# Side-chain swaps in a minibinder against a bacterial thioredoxin family protein

The target was a bacterial thioredoxin family protein, or possibly one domain of it.

Target sequence: MRKNGFTFLIFLLSILLFTSKGYAGELKWEHSAVSAFFKAMSEKKKIVLFVGRDECGQCRYMRTQVFESEKPAVKNLLKERFVLWFGDVDQDTDWRPVAHGLSEIPLPLICLIDPDSGNVYEDRTTGIQHGPEFYARLLKHASNEKKPGPSSSTGMSQAE

Starting binder sequence: DKRRAERFITALELIAEHKDMKREEFEKLAREKLGDKASEEEIEAALKSAKVFYFYEGDRVKLWAPVEGENWESILEELEEFSEEVEEEE

Every verdict on binding below came from evaluating predicted structures, so structures and outcomes alike were computed rather than measured.

## 1. F53I

The first swap, F53I in binder helix 3, gave a predicted loss against the starting design, which remained the incumbent. The phenylalanine had rested against target A33 and F37, whereas the isoleucine candidate could not be placed reliably. A shorter, branched side chain probably could not replace the ring's broad contact.

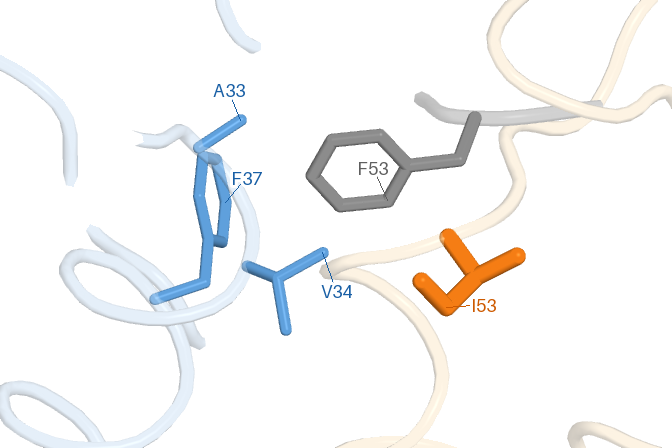
Binder swap F53I beside target A33, V34 and F37, with the old side chain in gray, the new one in orange and target residues in blue. The close-ups each come from a single predicted structure, whose polar contacts are dashed; the text goes by what most predictions agree on, which may be fewer bonds.

## 2. E6K and S49Y

Pairing E6K with S49Y led to a predicted loss. Binder E6, in helix 1, had only grazed target F38, while S49, in helix 3, had hydrogen-bonded to the backbone of target P115. No dependable binding arrangement emerged. Tyrosine may have been too bulky for the serine's place, although the charge reversal could also have contributed.

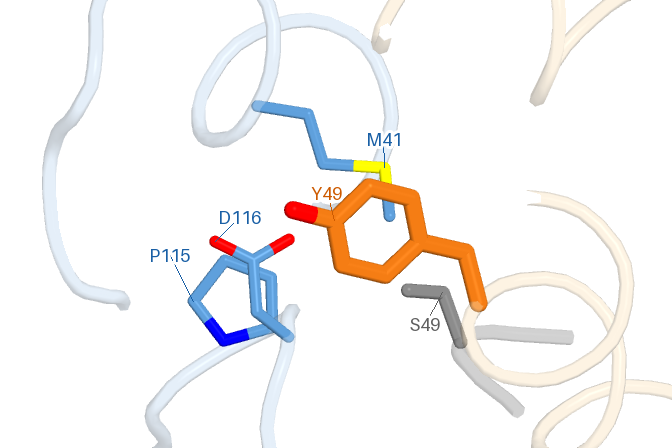
S49Y overlaid on the incumbent's pose, with target M41, P115 and D116.

## 3. R4I

A predicted loss followed R4I in helix 1. The arginine had formed a salt bridge with target D116 and a hydrogen bond to the backbone of target M41. An isoleucine side chain can make neither, which plausibly explained why the candidate's position became uncertain.

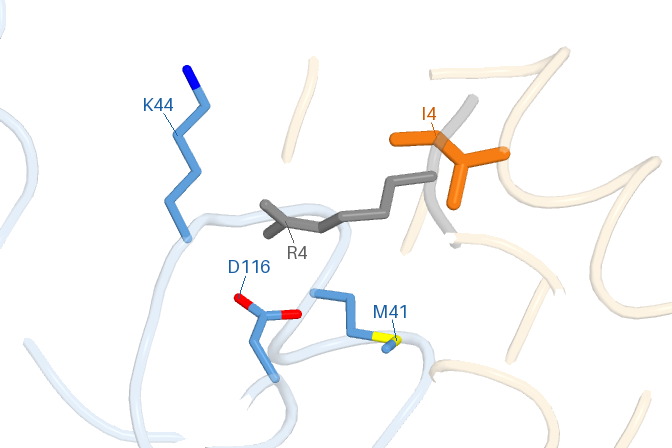
R4I overlaid on the incumbent's pose, with target M41, K44 and D116.

## 4. W64P and E78L

The candidate carrying W64P and E78L registered a predicted loss. Binder W64, in a loop, had lain against target P97 and H100. Binder E78, in helix 4, had formed a salt bridge with target K39 while sitting near the like-charged target E30. The new complex was too uncertain to interpret, but any relief of repulsion was apparently outweighed by losing the bridge, altering the loop, or both.

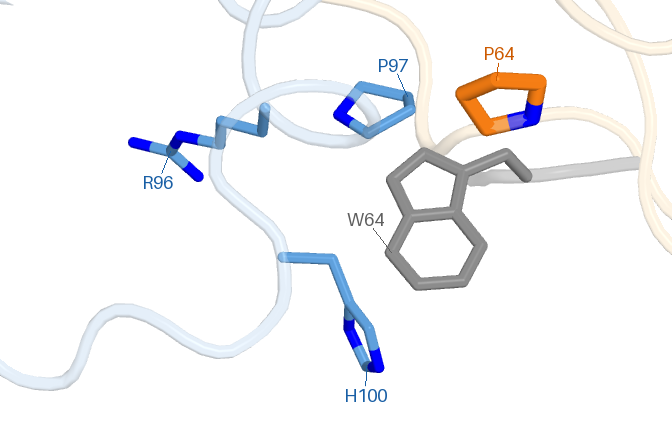
W64P superimposed on the earlier pose, near target R96, P97 and H100.

## 5. F53Y and L79I

Together, F53Y and L79I produced a predicted loss. Binder F53 had contacted target A33 and F37, and L79, in helix 4, had met target S35, F38 and K39. Although both swaps were conservative, the candidate found no convincing placement. This surface may have been sensitive to an added hydroxyl or to altered branching.

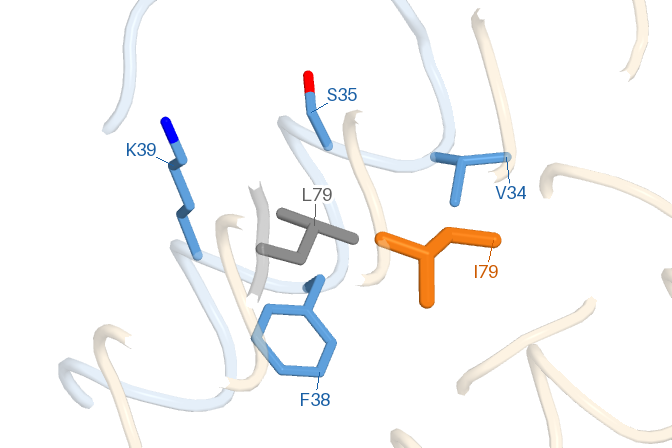
L79I superimposed on the earlier pose, near target V34, S35, F38 and K39.

## 6. A5G

A5G, in helix 1, brought a predicted gain and was carried forward. Alanine had packed against target F38, M41 and S42, which glycine only brushed. The backbone hydrogen bond from binder D1 moved from target M41 to S42, binder E70 no longer sat close to the like-charged target D94, and binder I75 lost contact with target V34. Removing a methyl group may have let the helix settle more comfortably, despite glycine's usual cost to helix stability.

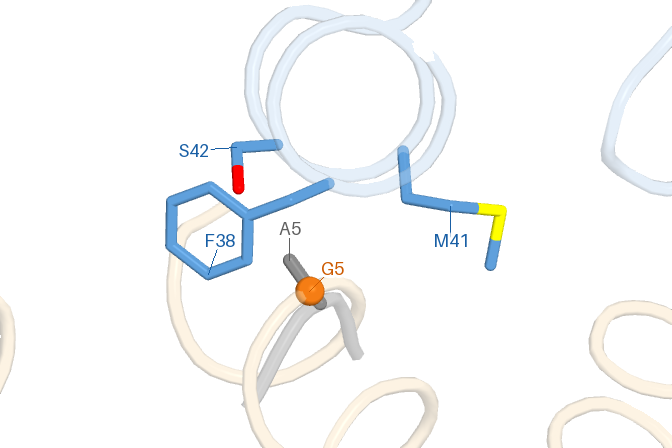
A5G alongside target F38, M41 and S42.

## 7. D1N and F8H

Combining D1N with F8H caused a large predicted loss against the new incumbent. Binder D1 had shared a backbone hydrogen bond with target S42, and F8, in helix 1, had nestled against target F37 and F38. No trustworthy complex was obtained. Because asparagine retains the same backbone groups, the likelier cause was placing polar histidine against two aromatic rings, though neither swap was tested alone.

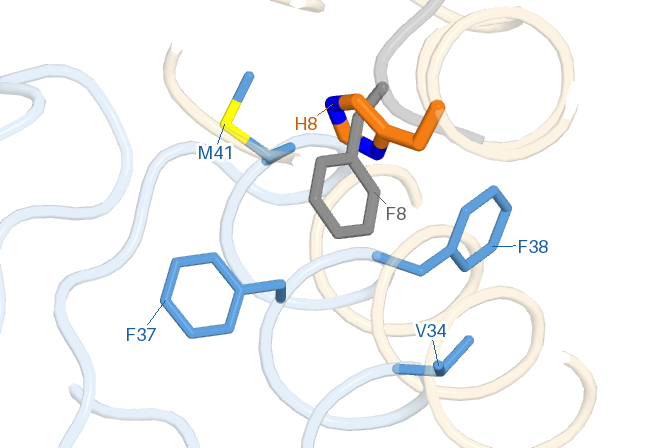
F8H laid onto the incumbent's pose, with target V34, F37, F38 and M41.

## 8. L12R

With L12R in helix 1, the result was a large predicted loss. Leucine had made only slight contact with target V34, yet the arginine candidate lacked a credible pose. Introducing a long, charged side chain beside a hydrophobic patch probably mattered more than losing that contact.

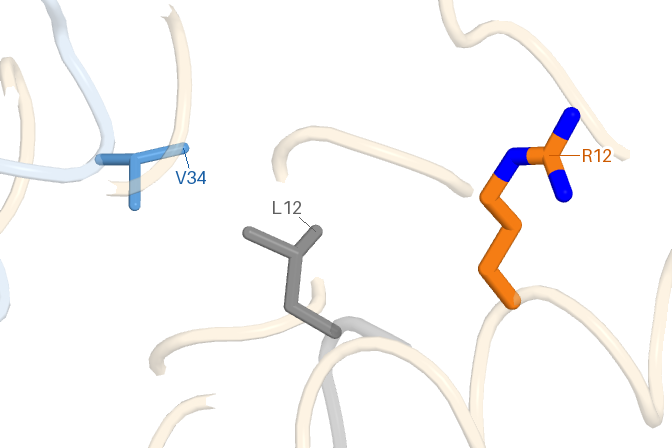
L12R laid onto the incumbent's pose, with target V34.

## 9. W64M

The loop swap W64M returned a predicted loss. Tryptophan had spanned target R96, P97 and H100, and the methionine candidate could not be positioned with confidence. Hydrophobic character alone seemed insufficient at this partly polar site.

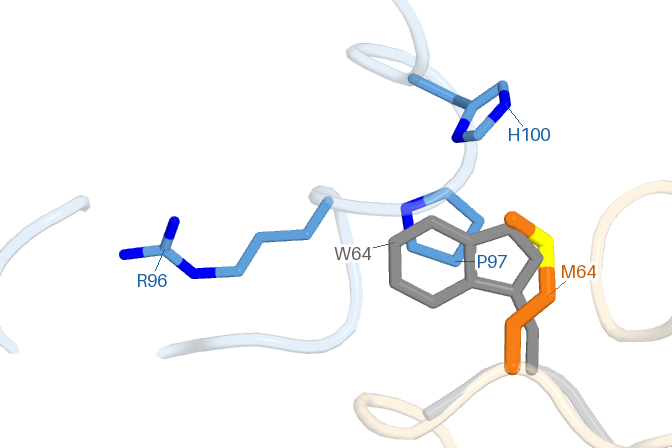
W64M next to target R96, P97 and H100.

## 10. G5M

G5M incurred a large predicted loss. Glycine had lightly touched target F38, M41 and S42, while methionine left the binding geometry unresolved. Taken with glycine's advantage over alanine, this suggested that helix 1 had little room for a side chain here.

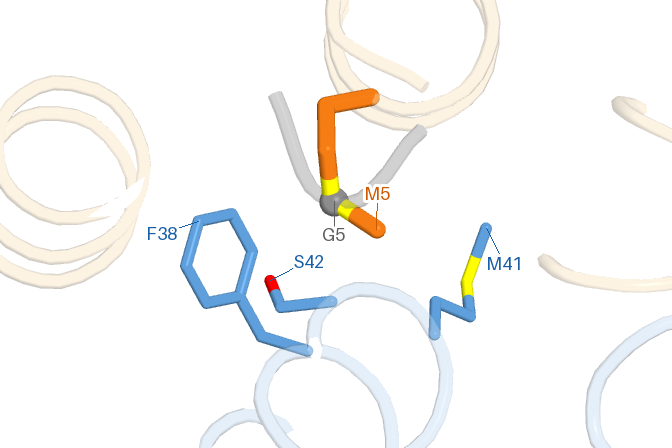
G5M facing target F38, M41 and S42.

## 11. R23F

R23F, in helix 2, yielded a predicted gain, and this candidate became the incumbent. Neither residue made a consistent contact with the target. Elsewhere, binder L12 settled against target V34, and binder K48 lost contact with target G118. These small changes did not clearly explain the result.

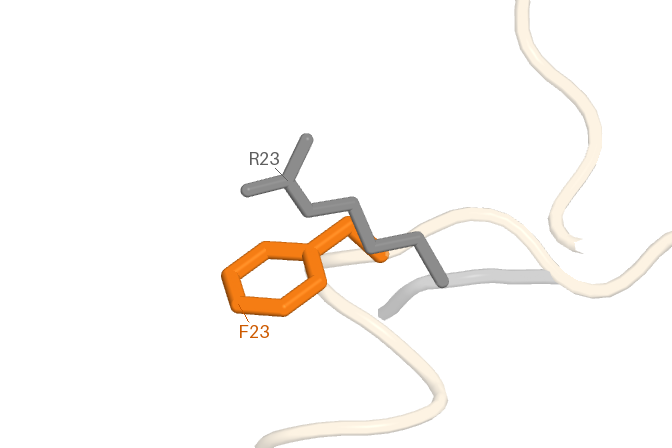
R23F with the earlier binder laid onto the new pose and no target residue close enough to draw.

## 12. K2L, E42L, K51R and V67Y

The next candidate combined K2L, E42L, K51R and V67Y for a large predicted gain, and all four swaps were kept. Binder V67 and K51 had lacked stable target contacts. Now Y67, in a loop, lay against target A33, D94 and P97 and hydrogen-bonded to the D94 backbone, while R51, in helix 3, reached target G118 and V120.

Binder L2 gave up the lysine's faint contact with target F38 and S42, and binder position 42 stayed off the interface. The pose shifted, removing the hydrogen bond from binder D1 to target S42 and the contact of binder P66 with target D94. Tyrosine's ability to both pack and hydrogen-bond offered an attractive explanation, but no swap could be credited individually.

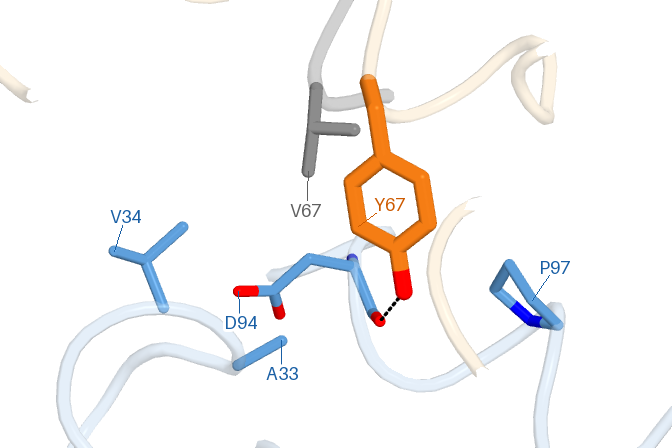
V67Y among target A33, V34, D94 and P97.

## 13. V52M

For V52M in helix 3, the predicted loss was large. Valine had packed against target F37 and V120. Methionine kept both partners and also reached target W85 and V98, but the pose moved. The longer side chain may have displaced the binder from a better overall fit, so additional contacts were no guarantee of improvement.

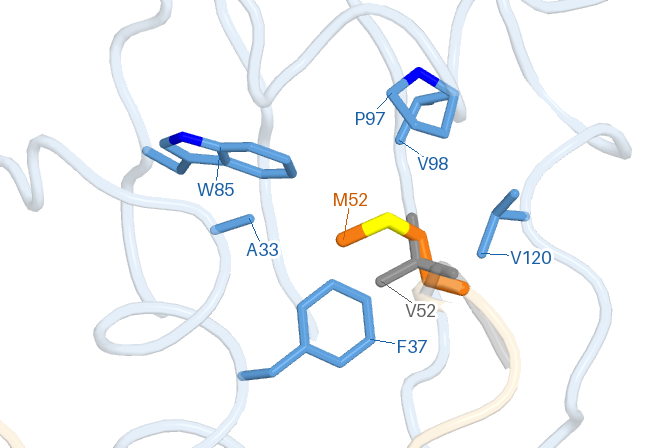
V52M among target A33, F37, W85, P97, V98 and V120.

## 14. G5V, K48H, S49Y and I75Y

Introducing G5V, K48H, S49Y and I75Y together resulted in a large predicted loss. In the incumbent, G5 had skimmed target F38, M41 and S42, while binder K48, S49 and I75 had touched target S117 and S153, M41, and V34, respectively. The candidate had no reliable placement. Crowding at binder positions 5 and 49 would have fitted the earlier results, although the four effects could not be separated.

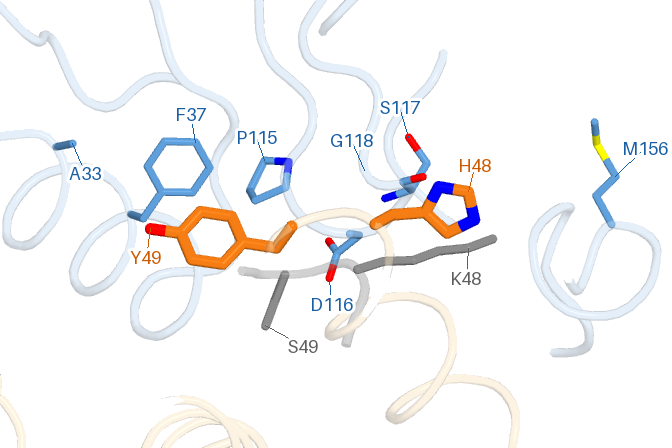
K48H and S49Y overlaid on the earlier pose, with target A33, F37, P115, D116, S117, G118 and M156.

## 15. A45R and W64N

A45R with W64N delivered a predicted gain, and both entered the incumbent. In helix 3, R45 formed a salt bridge with target D116, where alanine had made no lasting contact. Binder R7 also gained a bridge to D116, and binder R4 packed against it. In the loop, N64 retained target P97 but lost H100.

Binder V52 gained contact with target P97, whereas binder R4 lost its hydrogen bond to target M41 and binder R51 left target G118. The positive charges gathered around the aspartate plausibly helped, but whether asparagine contributed or was merely tolerated remained unknown.

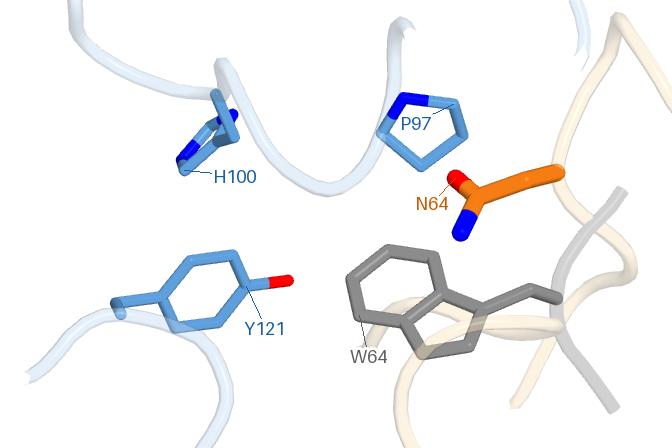
W64N beside target P97, H100 and Y121.

## 16. S74A

S74A, in helix 4, left the prediction essentially unchanged, and the incumbent was retained. Neither serine nor alanine engaged the target steadily, consistent with a neutral exchange of small residues outside the interface.

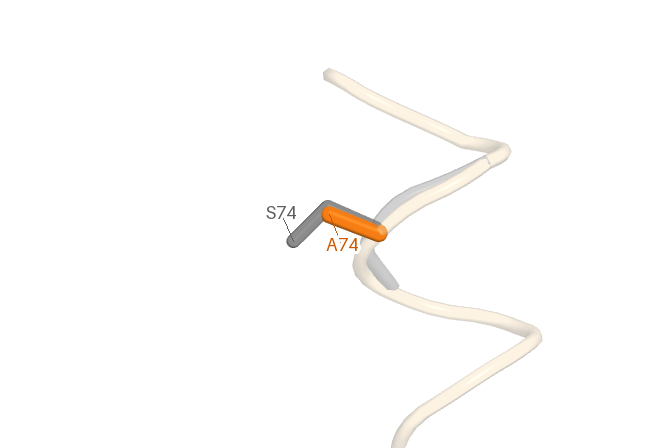
S74A with the earlier binder laid onto the new pose and no target residue near enough to show.

## 17. R7K, K48E, P66A and E89D

The set R7K, K48E, P66A and E89D suffered a large predicted loss. Binder K7 did not keep the arginine's bridge to target D116. Binder E48 only grazed target P115, S117 and G118, where lysine had rested on S117. Binder A66 held target P97 but lost T93, and binder position 89 remained out of contact.

Binder R4 also lost its packing against target M41, K44 and D116, and binder E70 approached the like-charged target D94, although binder I75 gained contact with target V34. Disruption around D116 was a reasonable but unisolated explanation.

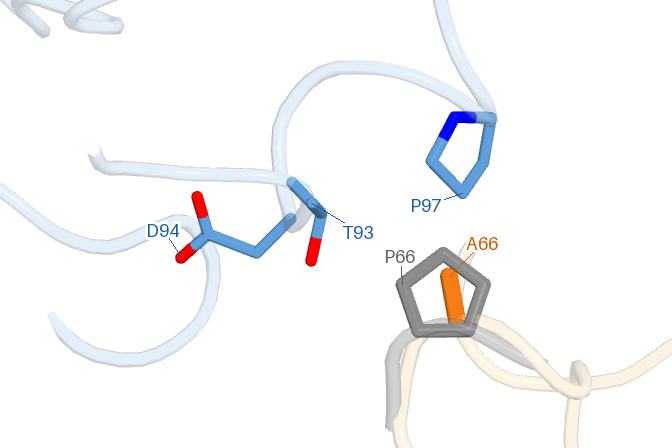
P66A beside target T93, D94 and P97.

## 18. Y56P and A65S

Y56P in strand 2 and A65S in a loop gave a predicted loss. Neither position contacted the target consistently before or after, though binder P66 lost target T93 and binder I75 gained target V34. Proline, which lacks a backbone amide hydrogen, may have disturbed the strand, but the contacts did not settle the cause.

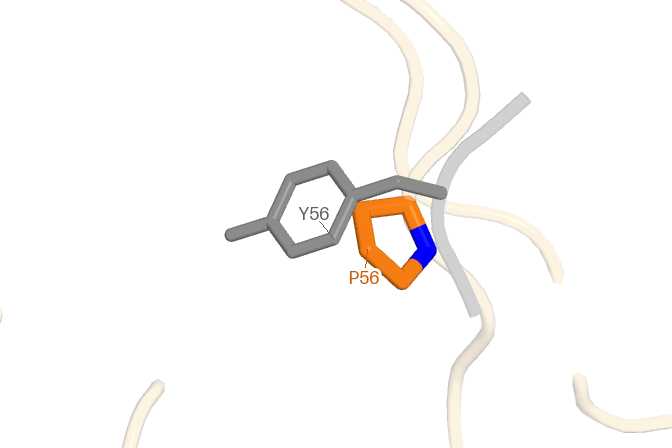
Y56P, with no target residue close enough to draw.

## The resulting design and the target's preferences

Candidate 15 was the best overall, with a confidently modelled interface and a large predicted gain over the start. It carried K2L, A5G, R23F, E42L, A45R, K51R, W64N and V67Y.

Final binder sequence: DLRRGERFITALELIAEHKDMKFEEFEKLAREKLGDKASEELIERALKSARVFYFYEGDRVKLNAPYEGENWESILEELEEFSEEVEEEE

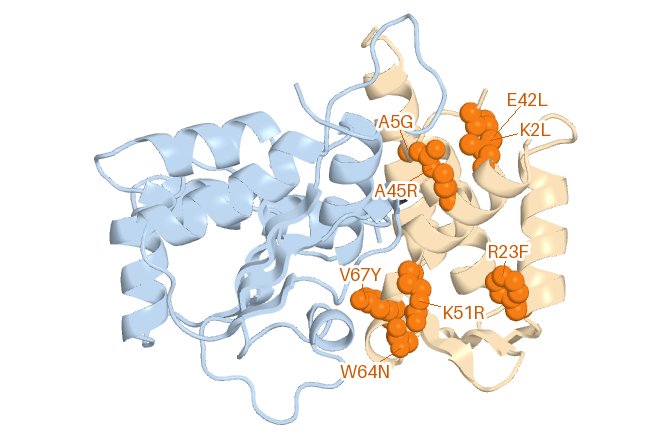
The whole final complex, with the target in pale blue, the binder in pale orange and side chains that differ from the start as orange spheres.

The predictions favored hydrophobic coverage of the target helix bearing A33, V34, F37, F38 and M41. Binder F8, F53, W72 and F82 supplied aromatic rings, supported by aliphatic I9, V52 and L79 and by small serines at 49 and 83. Beside this core, the favored design placed arginines at binder positions 4, 7 and 45 around target D116. Binder N64, P66 and Y67 together covered target T93, D94 and P97, with the tyrosine adding a hydrogen bond to the target backbone.

The predictions also favored compact residues where space appeared tight, namely glycine at binder position 5 and valine over methionine at 52. Single swaps argued against isoleucine at binder positions 4 or 53, arginine at 12 and methionine at 64. Combined swaps, less conclusively, counselled against histidine at 8, tyrosine at 49, proline in strand 2 and an acidic side chain near target D116.